The surface this binder covers is a stretch of strands, loops and helix on a CarD-like transcriptional regulator from Clostridium, where aromatic and other nonpolar side chains mix with charged ones. Every structure and outcome here is a model's prediction, and none comes from an experiment.

Target sequence: MLKVGETIFIPKYGAGIVTSIEDRELYGKVYNYIVITFIINDMKFYIPKERINIYNIRHISGKDEINAALKIIEEDIDEINNDWSKRYRGNRRKINTGNILKIAEVIRDLYYMKDKEIMPPGEEKILEEAANMIVSEIMLVFNLEIDTAYELIRKS

Starting binder, a 68-residue minibinder: MSRSLRRRDRGGREYIFAYDPETGEITPVIAYGDPNDPNELDEAMEALREIAPNADPNIPVRIQKDDQ

Predicted starting complex, target first:
């Protein structure tokens, strides 16, 4: 059961904090909402308690797992899948898992492609989404500002 | 097969609903407003009621500022 103040990660949305748990009267009936405030995109997500289990919510990672993800991002790679369609679907699938190590793999691969100036426009959006998710978690785990967290995943 | 439904209320607020015409289910609701205004949930549910008067309000709602 989630409690106010817990730091969590929701796949596709990133890291956030349970900021309140509220009873709301809607259409003459009372509903209990869990309210999550996401750290990057100035958003509150009101989730009815009865629906909370359909999200794959996890607590934020420990420092060791975030450091492992950062090491994955820094790995040298020397090949990419040339099939744009399979690469796009694979990257989308990885970021949708919410697994920080798989998100790191997507970021590593797309930074490689960006550095080689071979990244298609559709994958730029995937990179932005993946980066925002891991940056949001880094910010909470290490108590960093957004610009500093972005520097950890992408040195100039 | 879900569809996105965009609606604008009298105050000019924009809402996005996912609607499944085969089941009649509407989820999720996205409301473009002030995340710090506690009335935003109530406003979103009133907008839902206008397009789906029989919908169960036991749905998730995302309140976020306009992205531009």
């Amino acid at each position: 059961m989630l409690k106010v103040g817990e730091t969590i990660f929701i796949p596709k949305y990133g890291a956030g904090i349970v900021t309140s748990i509220e009873d709301r009267e809607l259409y003459g009936k009372v509903y209990n909402y869990i309210v999550i405030t996401f750290i990057i995109n100035d958003m509150k997500f009101y989730i009815p308690k009865e629906r909370i289990n359909i999200y794959n919510i996890r607590h934020i990672s420990g420092k060791d797992e975030i450091n492992a993800a950062l090491k994955i991002i820094e790995e040298d790679i020397d090949e990419i899948n040339n099939d744009w369609s399979k690469r796009y679907r694979g990257n989308r699938r990885k970021i949708n898992t919410g697994n920080i190590l798989k998100i790191a793999e997507v970021i590593r691969d797309l930074y490689y492609m960006k550095d080689k100036e071979i990244m298609p426009p559709g994958e730029e959006k995937i990179l932005e989404e993946a980066a925002n998710m891991i940056v949001s978690e880094i910010m909470l785990v290490f108590n960093l500002e957004i610009d500093t967290a972005y520097e950890l995943i992408r040195k100039s | 097969m879900s569809r996105s439904l965009r609606r604008r209320d009298r105050g000019g607020r924009e809402y996005i609903f996912a609607y499944d015409p085969e089941t009649g289910e509407i989820t999720p609701v996205i409301a473009y407003g002030d995340p710090n205004d506690p009335n935003e949930l109530d406003e979103a549910m009133e907008a839902l009621r206008e397009i789906a008067p029989n919908a169960d309000p036991n749905i998730p709602v995302r309140i976020q500022k306009d992205d531009q």

Each mutant is made from and compared with the parent, the best design up to that point. All replacements are in the binder.

## Mutant 1

Problem: Binder Arg62, on a strand, hydrogen-bonds to target Tyr13 and lies against Met43 and Phe45. Binder Lys65, in a loop, forms a salt bridge with target Asp42. What does Arg62Leu + Lys65Arg do?

Solution: Predicted affinity increases, and this mutant becomes the parent. Leu62 gives up target Tyr13 but keeps Met43 and Phe45, while Arg65 holds the salt bridge and also rests against target Asp42. Binder Pro35 now reaches target Met43. Leucine plausibly suits that nonpolar patch, though either replacement could be responsible.

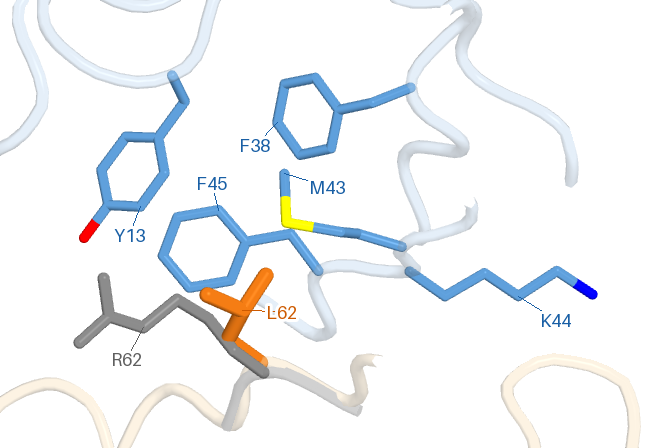
Arg62Leu beside target Tyr13, Met43 and Phe45, with the old side chain gray, the new one orange and target residues blue. Only one of the repeated predictions is pictured each time, with dashes for its possible hydrogen bonds; a bond that most other predictions lack is treated as absent in the text.

## Mutant 2

Problem: Binder Asn58, in a loop, touches target Tyr31 and Pro48 and makes a backbone hydrogen bond to Arg51. Binder Ile63, on a strand, pairs its backbone with target Lys44 and leans on Tyr46. How does Asn58Glu + Ile63Phe fare?

Solution: It comes out behind in the prediction. Both new residues keep these contacts, and Glu58 adds packing against target Arg51, but binder Pro35 loses target Met43. The bulkier phenylalanine may shift the fit, although the glutamate could equally be the cause.

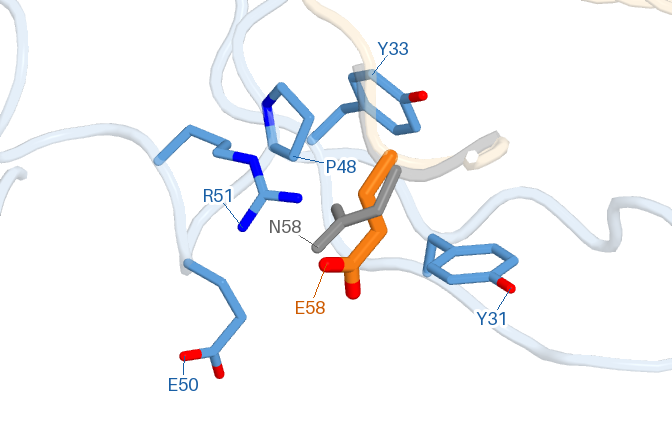
Asn58Glu with target Tyr31, Pro48, Glu50 and Arg51.

## Mutant 3

Problem: Binder Pro35 sits in a loop against target Asp42, Met43 and Lys44. What follows from Pro35Lys?

Solution: The modelled interface deteriorates. Lys35 hydrogen-bonds to the backbone of target Asp42 but leaves Lys44. Binder Glu40 picks up target Lys44 and Tyr46, while binder Pro38 loses its backbone hydrogen bond to target Arg24. The rearrangement suggests that proline's rigid ring helps set the loop's shape.

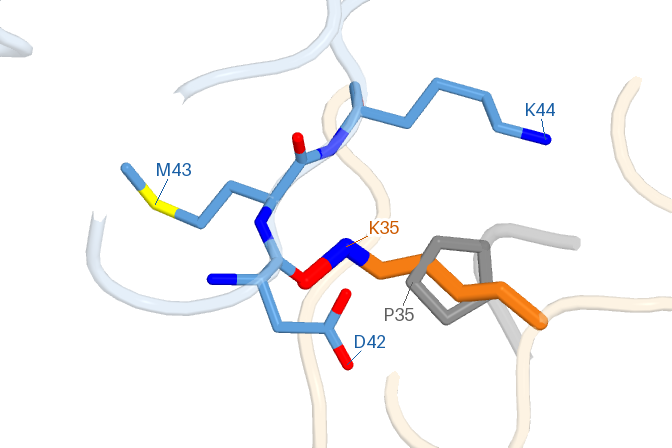
Pro35Lys with target Asp42, Met43 and Lys44.

## Mutant 4

Problem: Binder Met45, on the helix, touches target Leu26 and makes a backbone hydrogen bond to Tyr27. Binder Ile63 meets target Lys44 and Tyr46. What is the effect of Met45Leu + Ile63Leu?

Solution: The pair is predicted to be damaging. Leu63 keeps the same partners, but Leu45 retains only target Leu26. Binder Pro35 and Pro38 also lose their links to target Met43 and Arg24, respectively. Side-chain shape appears to matter beyond hydrophobicity, though the position responsible is unclear.

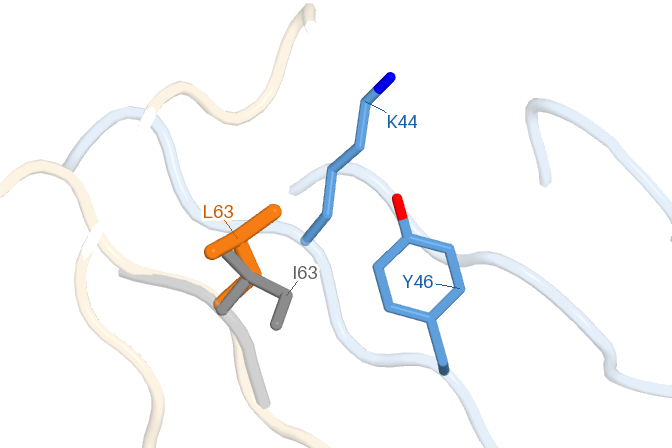
Ile63Leu with target Lys44 and Tyr46.

## Mutant 5

Problem: Binder Arg49, on the helix, lies against target Tyr27 and makes a backbone hydrogen bond to it. What happens when Arg49Glu reverses the charge?

Solution: The replacement is predicted to be tolerated, with no real change, so the parent stays. Glu49 still touches target Tyr27, without the hydrogen bond. Neither that bond nor the positive charge seems essential.

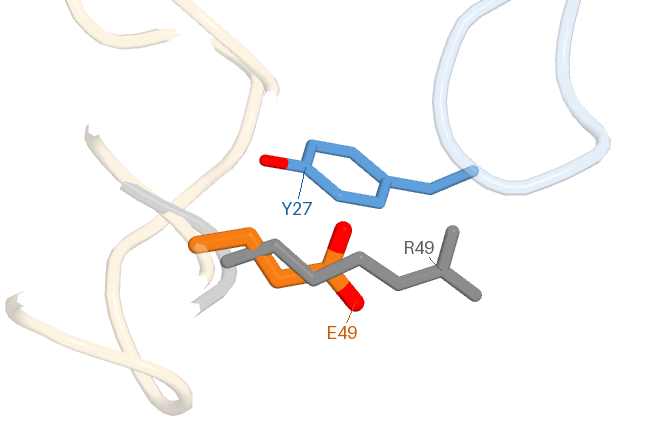
Arg49Glu with target Tyr27.

## Mutant 6

Problem: Binder Ile63 bonds to the backbone of target Lys44 and rests on the ring of Tyr46. How does Ile63Met compare?

Solution: Predicted affinity decreases sharply. Met63 keeps both contacts, yet binder Pro38 loses target Arg24 and binder Pro60 loses target Phe45. Isoleucine branches at its beta carbon, which favors strand geometry, so it may steady the pairing better than flexible methionine does.

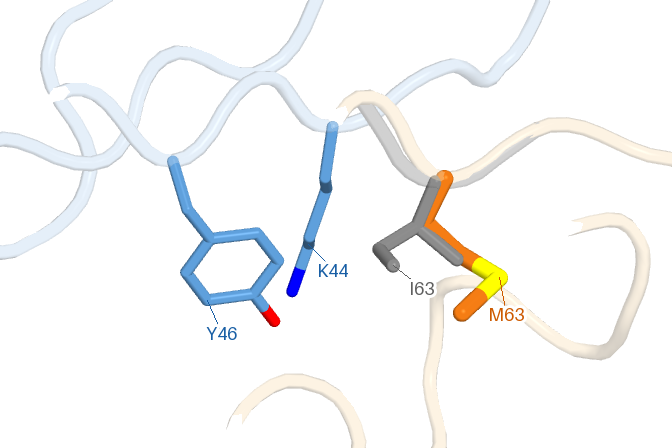
Ile63Met with target Lys44 and Tyr46.

## Mutant 7

Problem: Binder Met45 contacts target Leu26 and Tyr27. Binder Pro57, in a loop, nestles against those residues and target Tyr31. Where does Met45Tyr + Pro57Tyr lead?

Solution: It comes out far behind in the prediction, and the binder can no longer be placed reliably. Two large rings may crowd the same part of the target, or the loop may need its proline.

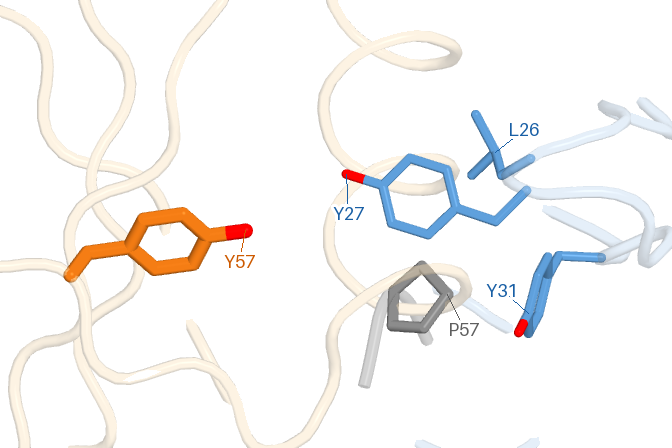
Pro57Tyr laid onto the parent's pose, with target Leu26, Tyr27 and Tyr31.

## Mutant 8

Problem: Binder Ile63 lies against target Tyr46, with its backbone bonded to Lys44. What does Ile63Asp do?

Solution: This replacement is predicted to be severely damaging, and no trustworthy binding arrangement emerges. Aspartate is a poor strand former and puts a charge where a nonpolar side chain meets the tyrosine ring, both likely costs.

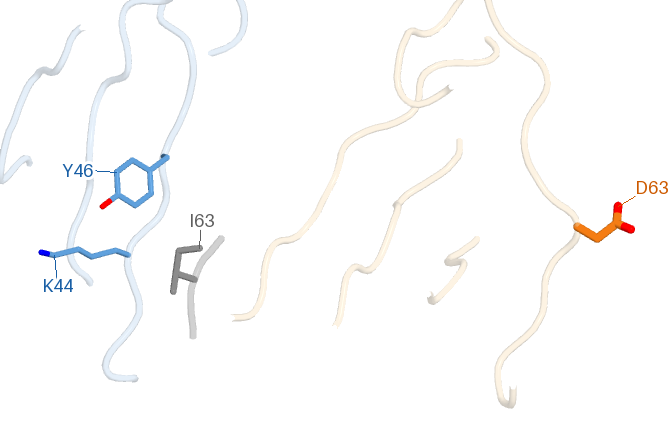
Ile63Asp laid onto the parent's pose, with target Lys44 and Tyr46.

## Mutant 9

Problem: The ring of binder Pro35 touches target Asp42, Met43 and Lys44. How does Pro35Met fare?

Solution: The modelled interface deteriorates greatly, leaving the binder's position uncertain. Since both a charged and a nonpolar substitute fall behind, proline's compact shape or backbone constraint is probably what counts.

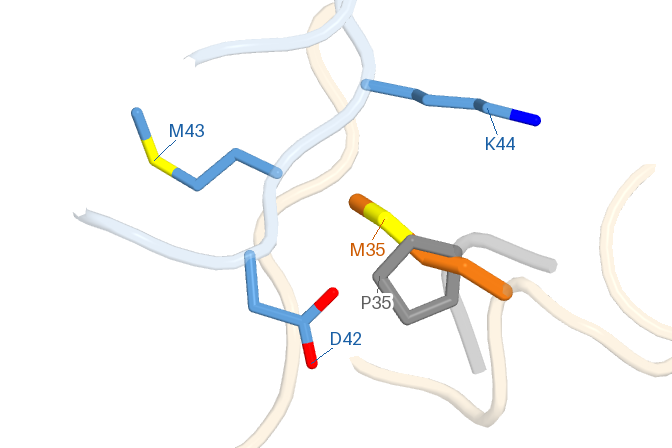
Pro35Met laid onto the parent's pose, with target Asp42, Met43 and Lys44.

## Mutant 10

Problem: Binder Leu62 covers target Met43 and Phe45. What is the result of Leu62Val?

Solution: Predicted affinity is essentially unchanged, and the parent keeps leucine. Val62 reaches the same target residues, suggesting that a smaller aliphatic side chain is enough for this patch.

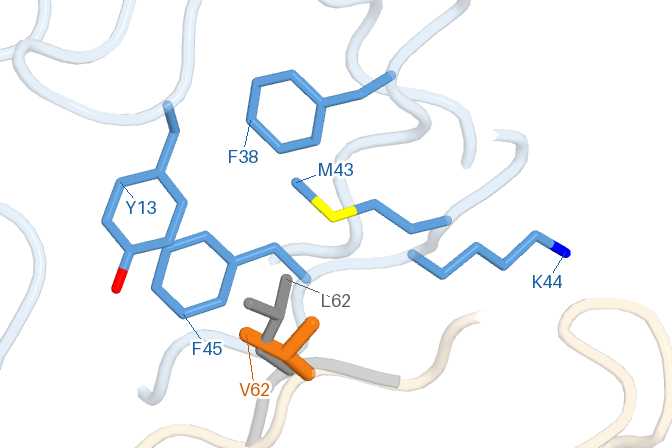
Leu62Val with target Tyr13, Met43 and Phe45.

## Mutant 11

Problem: Binder Leu41, on the helix, sits among target Arg24, Tyr33 and Tyr46. Binder Asp56, in a loop, only grazes target Tyr31. What comes of Leu41Gln + Asp56Ala?

Solution: Predicted affinity decreases steeply, and the model finds no dependable placement. A polar amide in leucine's largely aromatic niche is the likelier cause, but an effect of Ala56 on its loop cannot be excluded.

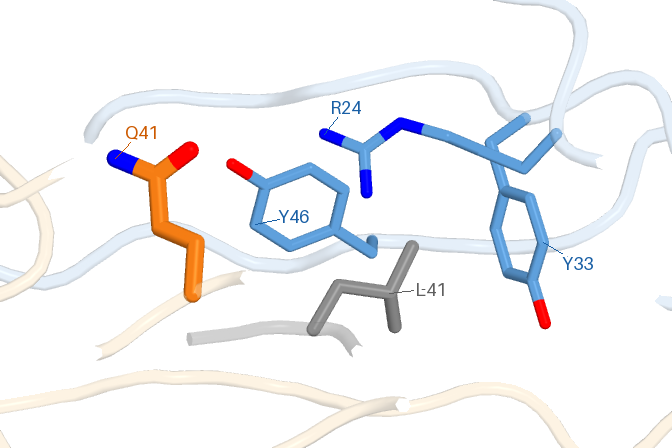
Leu41Gln laid onto the parent's pose, with target Arg24, Tyr33 and Tyr46.

## Mutant 12

Problem: Binder Glu46, on the helix, has no consistent target partner. Binder Ile59, in a loop, makes a backbone hydrogen bond to target Tyr33. How does Glu46Lys + Ile59Val compare?

Solution: It comes out ahead in the prediction, and both replacements pass to the new parent. Lys46 just brushes target Tyr27, and Val59 has only glancing contact with target Tyr33, Tyr46 and Pro48. These contacts neither explain the gain nor show which replacement provides it.

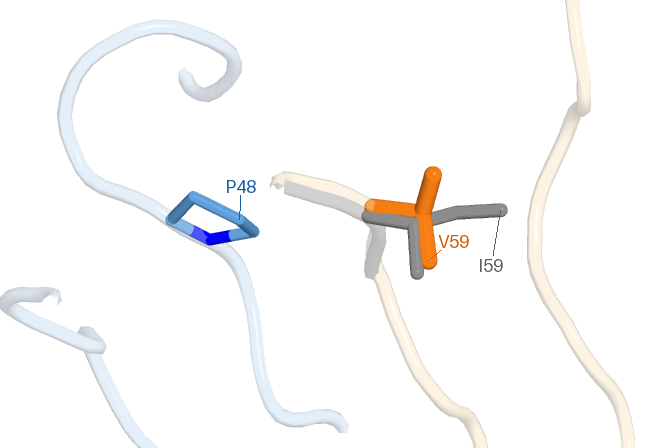
Ile59Val with target Pro48.

## Mutant 13

Problem: Binder Met45 meets target Leu26 and Tyr27, while binder Arg65 forms a salt bridge with target Asp42. What is the effect of Met45Glu + Arg65Gly?

Solution: The combination is predicted to be damaging. Glu45 keeps target Leu26 and trades the hydrogen bond to Tyr27 for one to Tyr33. Gly65 makes only a backbone bond to target Asp42. The lost salt bridge, the charge beside a leucine, or both could account for the decline.

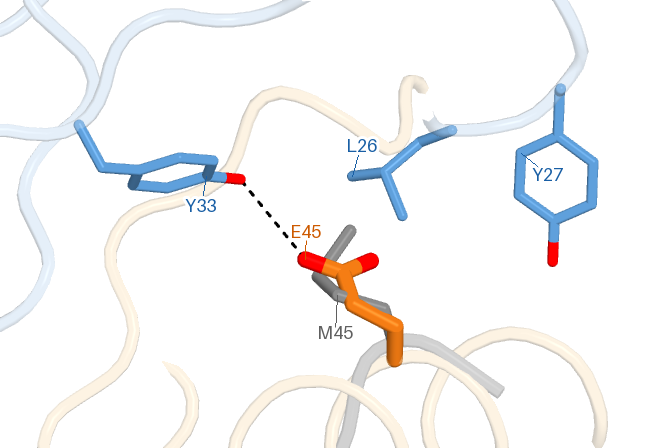
Met45Glu with target Leu26, Tyr27 and Tyr33.

## Mutant 14

Problem: Binder Met45 rests against target Leu26, with a backbone hydrogen bond to Tyr27. What happens with Met45Ile?

Solution: The modelled interface improves, and this mutant takes over as parent. Ile45 lies against target Tyr27 in place of the earlier contacts, and binder Pro57 and Val59 gain backbone hydrogen bonds to target Tyr33. Isoleucine's particular shape may let that loop settle closer. Leucine brings no such gain in mutant 4, though it has a companion replacement there.

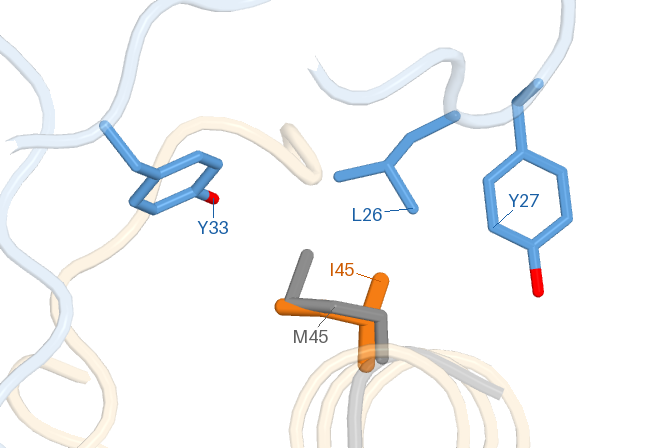
Met45Ile with target Leu26, Tyr27 and Tyr33.

## Mutant 15

Problem: Binder Leu62 touches target Met43 and Phe45, and binder Arg65 pairs with target Asp42. What does Leu62Phe + Arg65Lys do?

Solution: Predicted affinity decreases. Phe62 adds target Tyr13 and Lys65 keeps the salt bridge, but binder Glu25 loses its salt bridge to target Arg51 and binder Pro35 loses target Met43. The ring may be too bulky, or arginine may simply serve better than lysine.

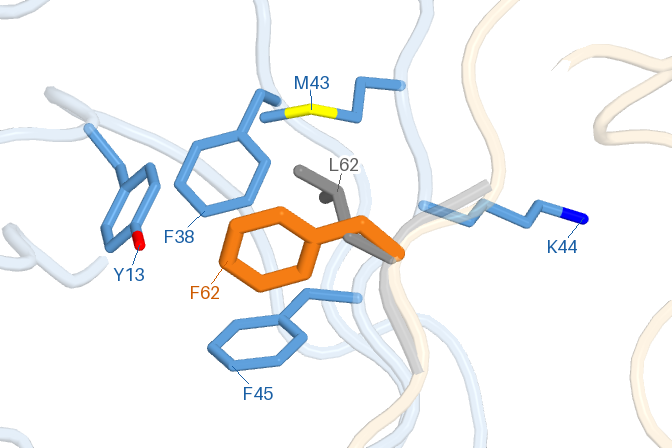
Leu62Phe with target Tyr13, Met43 and Phe45.

## Mutant 16

Problem: Binder Arg7, on the first strand, makes no lasting contact with the target. How does Arg7Tyr fare?

Solution: The replacement is predicted to be advantageous and is kept. Tyr7 has no regular target partner either, so contacts do not explain the result. Tyrosine's preference for strands might help the binder's own fold.

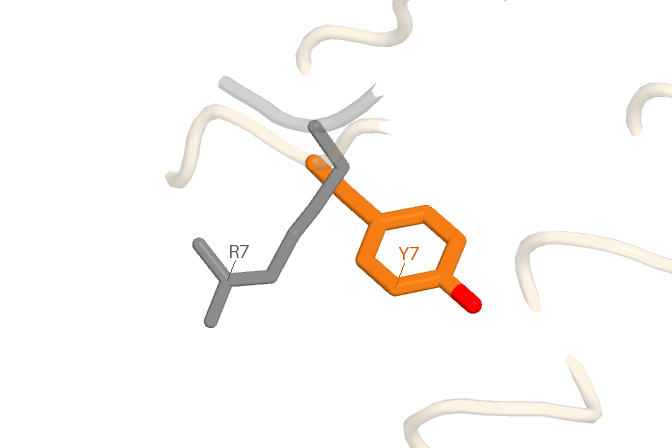
Arg7Tyr, with no target residue near enough to be drawn.

## The overall best design

Mutant 16 is the overall best, carrying Arg7Tyr + Met45Ile + Glu46Lys + Ile59Val + Arg62Leu + Lys65Arg. It comes out far ahead of the start in the prediction, with a confidently modelled interface.

Final binder: MSRSLRYRDRGGREYIFAYDPETGEITPVIAYGDPNDPNELDEAIKALREIAPNADPNVPVLIQRDDQ

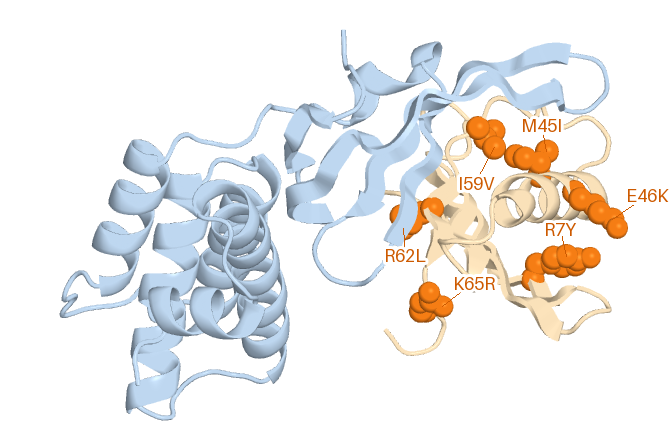
The whole final complex, with the target pale blue, the binder pale orange and side chains that differ from the start as orange spheres.

## What this target wants

The predictions favor a binder strand that pairs through Val61 and Ile63 with the backbone of target Tyr46 and Lys44. They prefer isoleucine at binder position 63, and leucine or valine at 62, over target Met43 and Phe45. Arginine at binder position 65, opposite target Asp42, is also favored, though never tested alone.

Elsewhere they favor proline at binder position 35, isoleucine at 45 against target Tyr27, and probably leucine at 41 between target Tyr33 and Tyr46. Binder position 49 accepts either charge. Binder Pro60 against target Phe45 and Pro48, and the salt bridges from binder Asp42 to target Arg24 and binder Glu25 to target Arg51, also support the modelled interface but are not varied.

The predictions argue against methionine or aspartate at binder position 63 and against replacing binder Pro35. Less certainly, because these come from paired replacements, they disfavor aromatic rings at binder positions 45, 57, 62 and 63, polar side chains at 41 and 45, and glycine at 65.